# A minibinder against a DUF4304 domain-containing protein

An arginine sits on a strand in the middle of this site, with a second arginine and a glutamate close by and loops on either side. The target is a DUF4304 domain-containing protein from Eubacteriales, and the binder is an 88-residue helical minibinder. All structures and outcomes here are computed, drawn from predicted complexes assessed at the interface, and none is measured.

Target sequence: MNPFGQELRKILTQCKTSGVVSYAGRSAYIQLDPDLRARLEFVSLNIAGQYNALKLTILNRTEGAVDVNILRFGDLLGKKKVSNPNFSDGILPHLWDDYGKVDWYVYQPTQADYRLLAGTVDEYLQVFQRQEEAQEHSPQMC

Starting binder: MRNYRLTAQDREILRELIALLERFIARDGNSPDYYENFDDFRADFFDEVEDEITGDISDFLYDAFSIAELSGRNGAPVLLEAVRRAIA

Modelled complex:
Amino acid sequence: MNPFGQELRKILTQCKTSGVVSYAGRSAYIQLDPDLRARLEFVSLNIAGQYNALKLTILNRTEGAVDVNILRFGDLLGKKKVSNPNFSDGILPHLWDDYGKVDWYVYQPTQADYRLLAGTVDEYLQVFQRQEEAQEHSPQMC
Amino acid sequence: MRNYRLTAQDREILRELIALLERFIARDGNSPDYYENFDDFRADFFDEVEDEITGDISDFLYDAFSIAELSGRNGAPVLLEAVRRAIA
């Protein structure tokens, strides 16, 4: 598994949302129901080669992307004033390794950071699962 | 306009993507390599090339796919035009 998938797995193993998970490139996919899946992926916003956000996309099998939410690390984690204490440590080389990239405002995400990200992902995904339940069809395995 | 520094190897990857997109757009649903939707195509493409796309080509591809996804049914044709323009 590439370094992107390894980091996404650390987030998703703490999520309460159930579903088959798969990984491709710098993305992870969660099958929410037969017609909807979520994609979580690292993206570079406004700066080439810096992976400074996670993008959540809800994909309908026939309609494509139906919702997008971007979790900027500076906004989400910045409430705690995070620093990059050791740029050259190399613990996440592919997220940091394009010479001079600063992909997180944390040098290495803490366990609290992974839990915060997982909780944010769960809250987002549960909105789409609750919408399915509110349509009064039989509960589906999501 | 974003400047993307593309190597000759990067341009070859983009030419291969053009061929894949042309087949995807034209593909009959009875083919053994059929993709049901553009996102399955996208997932397989990035899974195949992620170890080869370093630097600017990676950012170009993810940006271009993001724009294509906002085009709904027109996603694959929109991506095809963007890739053709990038290597023209």

The binder meets the target with helices 2 and 3. Each step mutates the running best, which is initially the starting design. Target residues are always labelled as such, and all others belong to the binder.

## The central strands and flanking loops

Step 1 is E69Q, on helix 3, where the glutamate forms a salt bridge with target R39. The binder with E69Q is predicted to underperform the running best by a wide margin. The model cannot place it reliably on the target. Glutamine has nearly the shape of glutamate but no charge, so the lost attraction to the arginine is the likely cause.

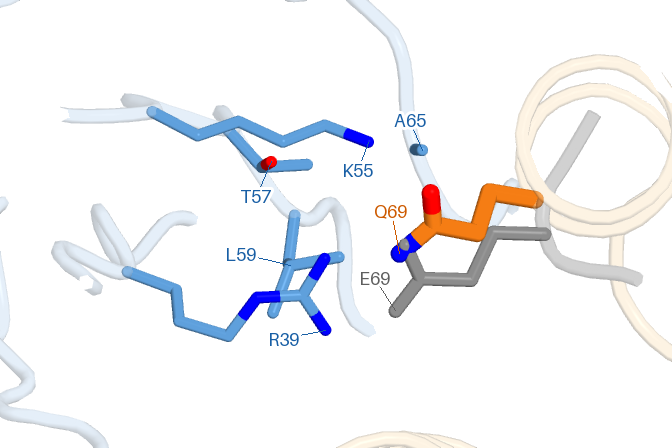
E69Q near target R39, K55 and A65, with the old side chain in gray, the new one in orange and target residues in blue. The close-ups each come from a single predicted structure, whose polar contacts are dashed; the text follows the consensus of the predictions, so the two can differ.

Step 2 is D33E+E36Q. D33, in a loop, has no lasting target contact, while E36 on helix 2 forms a salt bridge with target R61. With both in place, the modelled binder appears to far outbind the running best, and the pair is carried forward. E33 takes over the salt bridge. Q36 rests against target R61 and forms a backbone-to-backbone hydrogen bond with it, and Y35 settles onto target T62, E63 and G64. Moving the charge to a longer loop side chain may let helix 2 sit closer, though neither mutation is tested alone.

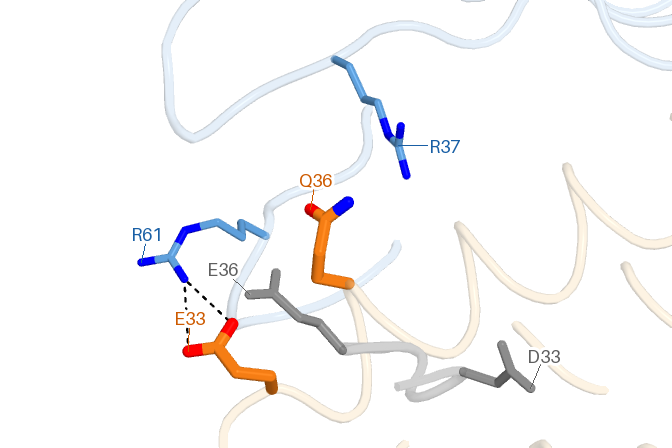
D33E+E36Q near target R37 and R61, with the old binder laid onto the new pose.

Step 3 is Y62A+S66Y, both on helix 3. Y62 lies against target R26 and E41 and hydrogen-bonds to the backbone of target R26, while S66 hydrogen-bonds to target K55. Swapping in this pair is expected to leave a much weaker binder. A62 has no lasting contact, Y66 only leans on the lysine, and Q36 loses its hold on target R61. A ring one turn along the helix apparently cannot replace what the original pair provides.

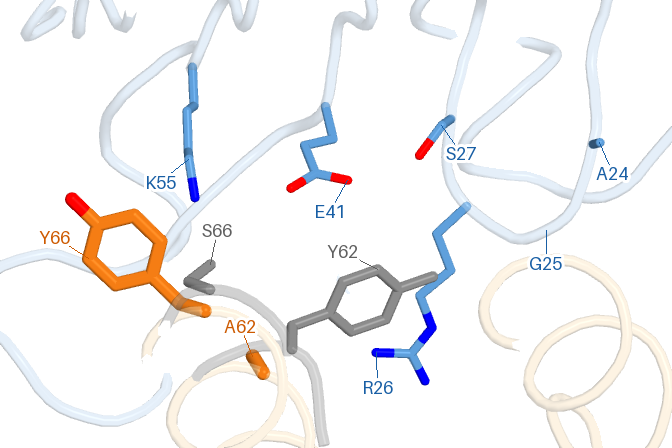
Y62A+S66Y near target R26, E41 and K55.

Step 4 is Y35R+D59E. Y35 covers target T62, E63 and G64, while D59 on helix 3 only grazes target R26, A48, G49 and Y51. The variant's predicted binding falls far below the running best. No dependable pose emerges. Losing the ring against the loop is a plausible cause, but this step cannot separate the two mutations.

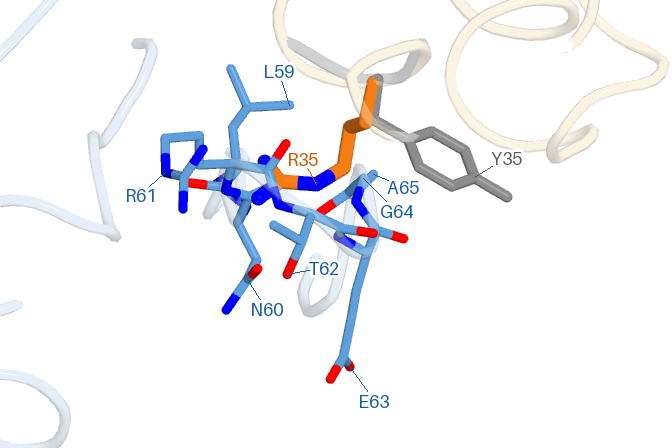
Y35R near target T62, E63 and G64, with the variant laid onto the earlier design's pose.

## Along helix 2

Step 5 is R42Q+E50R. R42 forms a salt bridge with target E41, hydrogen-bonds to target Y29 and lies against target R39 despite their like charges. E50 hydrogen-bonds to target N2 and touches target G25. With this pair in place, the binder is predicted to do far worse than the running best. Its position on the target becomes uncertain. One mutation removes a charge pair and the other puts positive charge near target R26, so either could be responsible.

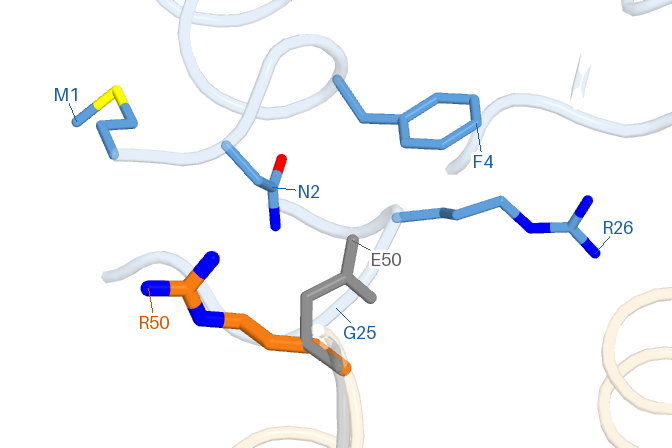
E50R near target N2, G25 and R26, with the variant laid onto the earlier design's pose.

Step 6 is E50K alone, replacing the glutamate that contacts target N2 and G25. The binder with E50K is predicted to underperform the running best. K50 merely brushes target N2 and R26, and the hydrogen bond is gone. A lysine side chain cannot accept hydrogen bonds, and the nearby target arginine probably repels it.

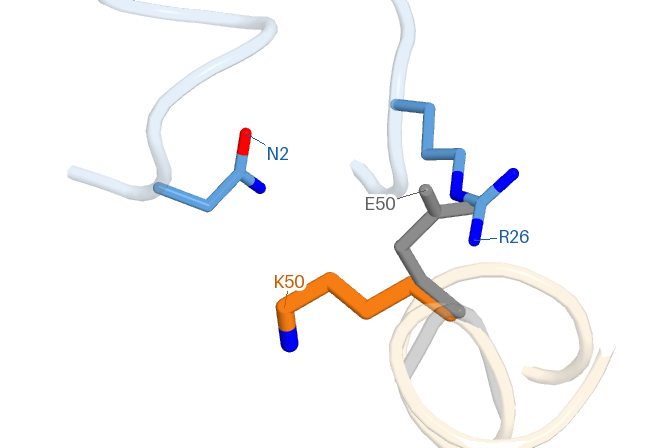
E50K near target N2 and R26, with the old binder laid onto the new pose.

Step 7 is R42K, at the arginine that touches target Y29, R39 and E41. With R42K in place, the modelled binder appears to fall far short of the running best. It has no well-defined pose, even though the charge is preserved. Arginine's flat guanidinium group can stack on another arginine while donating hydrogen bonds in several directions, and lysine's shorter, amine-tipped chain probably cannot fill that role.

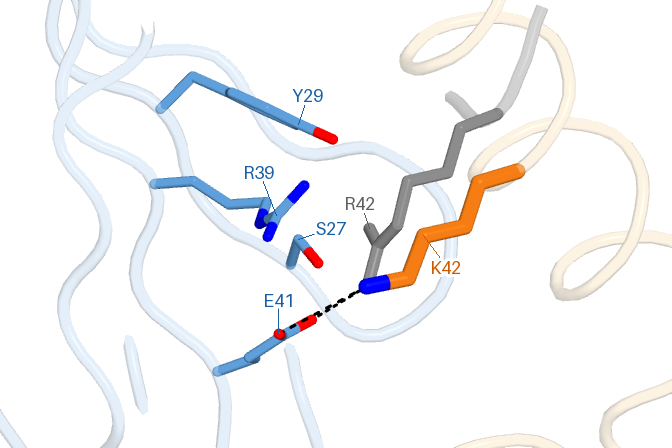
R42K near target Y29, R39 and E41.

Step 8 is F46L, at a phenylalanine that only skims target G25. Swapping in F46L is expected to give a stronger binder, and the variant becomes the running best. L46 is just as marginal a contact. Elsewhere, D47 gains a hydrogen bond to the backbone of target G25 and S58 gains one to target R26, while Q36 and Y62 lose their bonds to the target backbone. The smaller side chain may let the helices resettle, but the contacts do not clearly explain the gain.

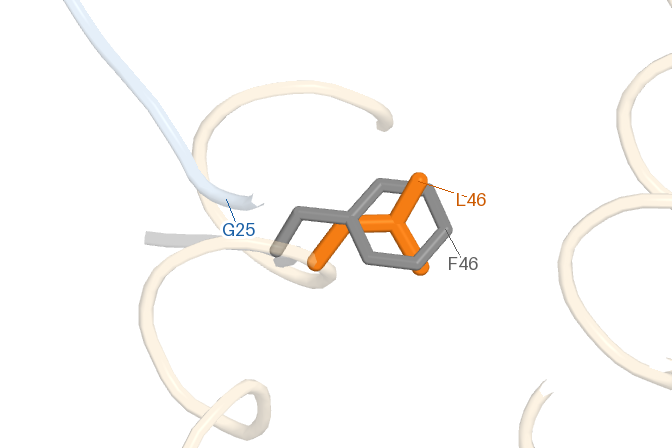
F46L beside target G25.

Step 9 is Y35H+E69Q. Y35 rests on target T62, E63 and G64, and E69 pairs with target R39 and touches target A65. This variant's computed binding falls below the running best. H35 keeps the same loop contacts, Q69 hydrogen-bonds to target R39, and R42 regains a hydrogen bond to target Y29. Trading a salt bridge for a neutral bond would fit step 1, although the smaller ring may also cost something.

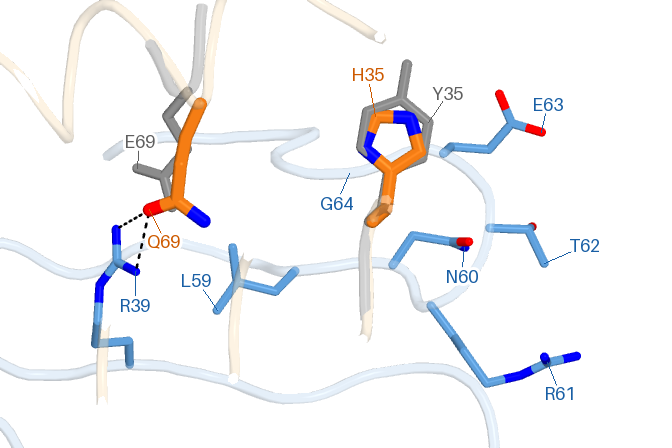
Y35H+E69Q near target R39, T62, E63 and G64.

Step 10 is D39W+L46H. The binder's D39 forms salt bridges with target R37 and R39, and L46 lies just within reach of target G25. With these mutations in place, the binder is predicted to perform far below the running best. W39 spreads over target L59, N60, R61 and G64, while H46 remains peripheral. The added surface seems not to repay the lost charge pairing, though the polar histidine could also disturb the binder's own packing.

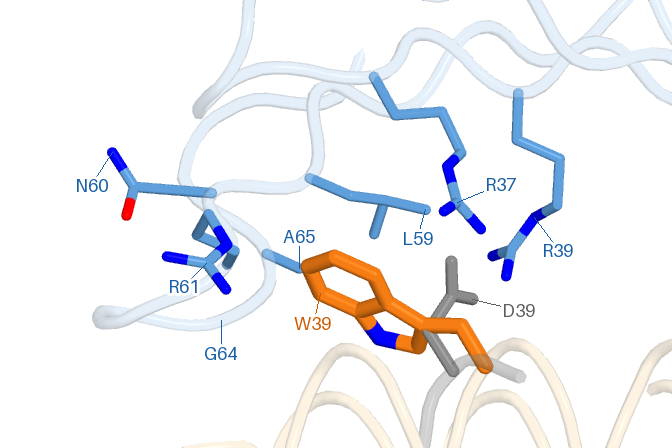
D39W near target R37, R39, L59 and R61.

Step 11 is Y35R alone, replacing the ring on target T62, E63 and G64. The binder with Y35R is predicted to underperform the running best by a long way. R35 still touches target T62 and G64, but it loses target E63 and forms no salt bridge with it. This loop seems to favor a flat ring over a flexible charged chain, and Y35R could by itself account for step 4.

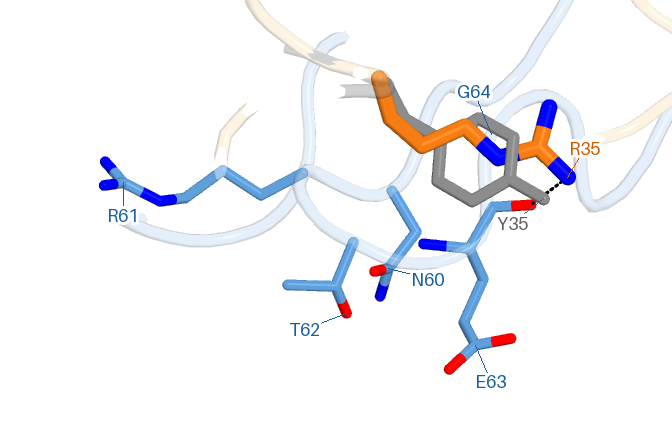
Y35R near target T62, E63 and G64.

## Helix 3 and the shared face with helix 2

Step 12 is Y62E, at the tyrosine lying against target R26 and E41. With Y62E in place, the modelled binder appears to bind far more weakly than the running best. E62 only grazes target V43, and D47 loses its contacts with target A24 and G25. Glutamate lacks the ring's broad surface and may be repelled by target E41. The result also suggests that removing the tyrosine contributes to the loss in step 3.

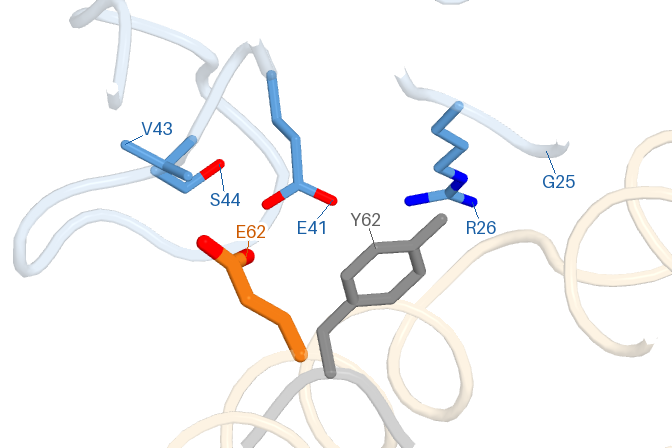
Y62E near target R26, E41 and V43.

Step 13 is A43F+D59F. A43 on helix 2 sits against target Y29, and D59 touches target A48. Swapping in both phenylalanines is expected to leave a much weaker binder. F43 reaches target S22, Y23, A24 and Y29, and F59 reaches target S44, A48 and G49. Hydrogen bonds shift: those from D47 and S58 vanish, while E50 and Y62 gain others. The rings may be too bulky for a close fit, but the contacts leave the cause unsettled.

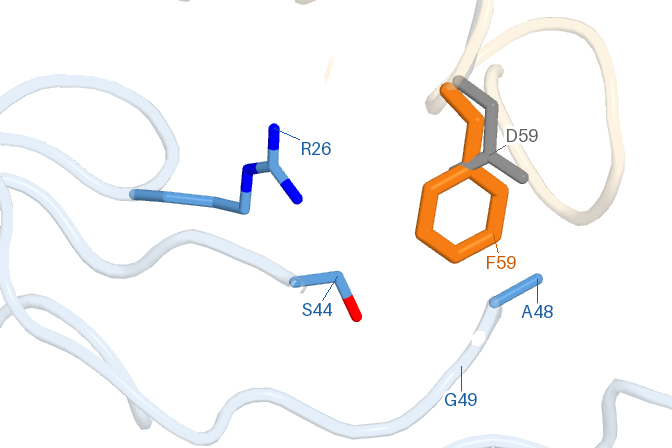
D59F near target S44, A48 and G49.

Step 14 is D39Q+E69R. Both original acids form salt bridges with target R39, and D39 also pairs with target R37. The variant's predicted binding is far poorer than that of the running best. No reliable placement is found. Neutralizing one acid and reversing the other likely turns attraction to these arginines into repulsion.

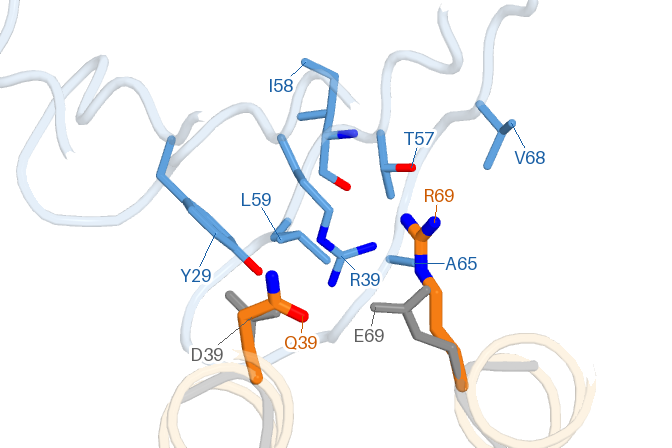
D39Q+E69R near target R39, L59 and A65, with the variant laid onto the earlier design's pose.

Step 15 is E50D+N74S. E50 now touches target G25 and forms a salt bridge with target R26, while N74 on helix 4 makes no lasting contact. With this pair in place, the binder is predicted to outperform the running best, and both mutations are kept. D50 gives up the salt bridge, hydrogen-bonds to target N2 and nestles against target N2 and G25. Q36 and Y62 recover their bonds to the target backbone, and D39 exchanges its salt bridge with target R37 for contact with target L59. The shorter acid may fit this edge better, although S74, still without steady contact, could help indirectly.

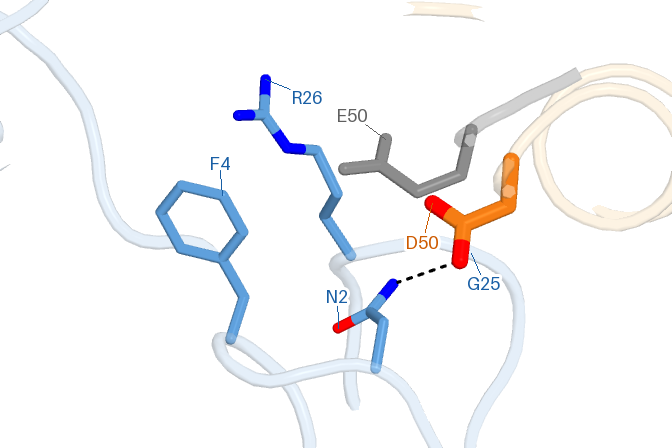
E50D near target N2, G25 and R26.

Step 16 is R42W+E69L. R42 pairs with target E41 and lies along target R39, while E69 pairs with target R39 and touches target A65. The binder with R42W+E69L is predicted to underperform the running best severely. The model settles on no clear pose. Hydrophobic replacements probably leave the target's central charges without partners.

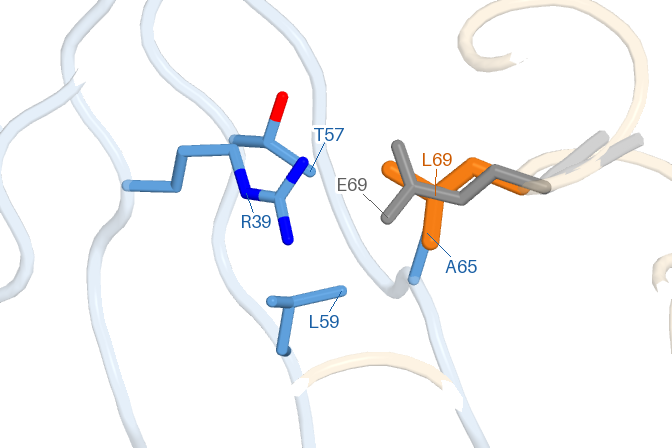
E69L near target R39, L59 and A65.

Step 17 is Y62N+E69D. Y62 contacts target R26 and E41 and bonds to the backbone of the former, while E69 contacts target R39 and A65. With both mutations in place, the modelled binder appears to fall well behind the running best, a large loss. D69 keeps the salt bridge but misses target A65, and N62 only brushes target F42, V43 and S44. Q36, D39 and A43 also lose contacts. The missing ring is a likely cause given step 12, but the shorter acid may share the blame.

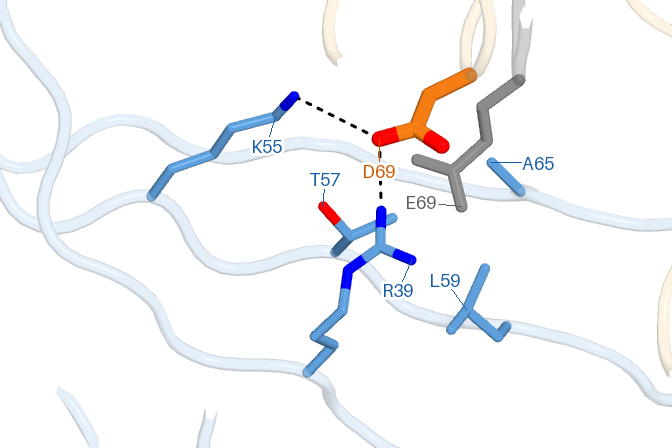
E69D near target R39, K55 and A65.

## The interface as a whole

The best design overall comes from step 15 and carries D33E+E36Q+F46L+E50D+N74S. It is predicted to bind far better than the starting design, with a confidently modelled interface.

Final binder: MRNYRLTAQDREILRELIALLERFIARDGNSPEYYQNFDDFRADFLDEVDDEITGDISDFLYDAFSIAELSGRSGAPVLLEAVRRAIA

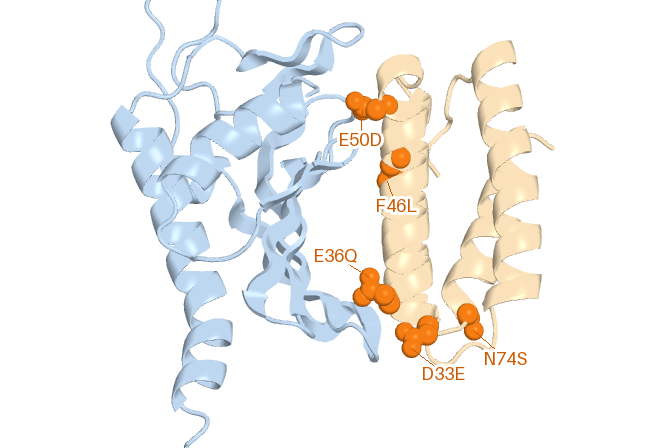
The final complex, with the target in pale blue, the binder in pale orange and the side chains that differ from the start as orange spheres.

At the center, the predictions favor complementary charges: glutamate at binder position 69 for target R39, and arginine at 42 for target E41, where even lysine falls short. Acids at 39 and 40 face the target's arginines. D40 pairs with target R37 in the final model but is never varied, and D39 is changed only alongside other mutations.

On the flanks, the predictions favor tyrosine at 35, against target T62 to G64, and at 62, against target R26 and E41. E33 and Q36 together suit the loop around target R61. Near target N2 and G25, leucine at 46 is preferred to phenylalanine, and an acid at 50 is favored, with aspartate doing best in combination with S74.

The changes to avoid are neutral or positive residues at 69, positive charge at 50, arginine at 35, and any loss of R42 or the ring at 62. Every variant adding a bulky aromatic at 39, 42, 43, 59 or 66 is also predicted to bind much more weakly, though each carries a second mutation.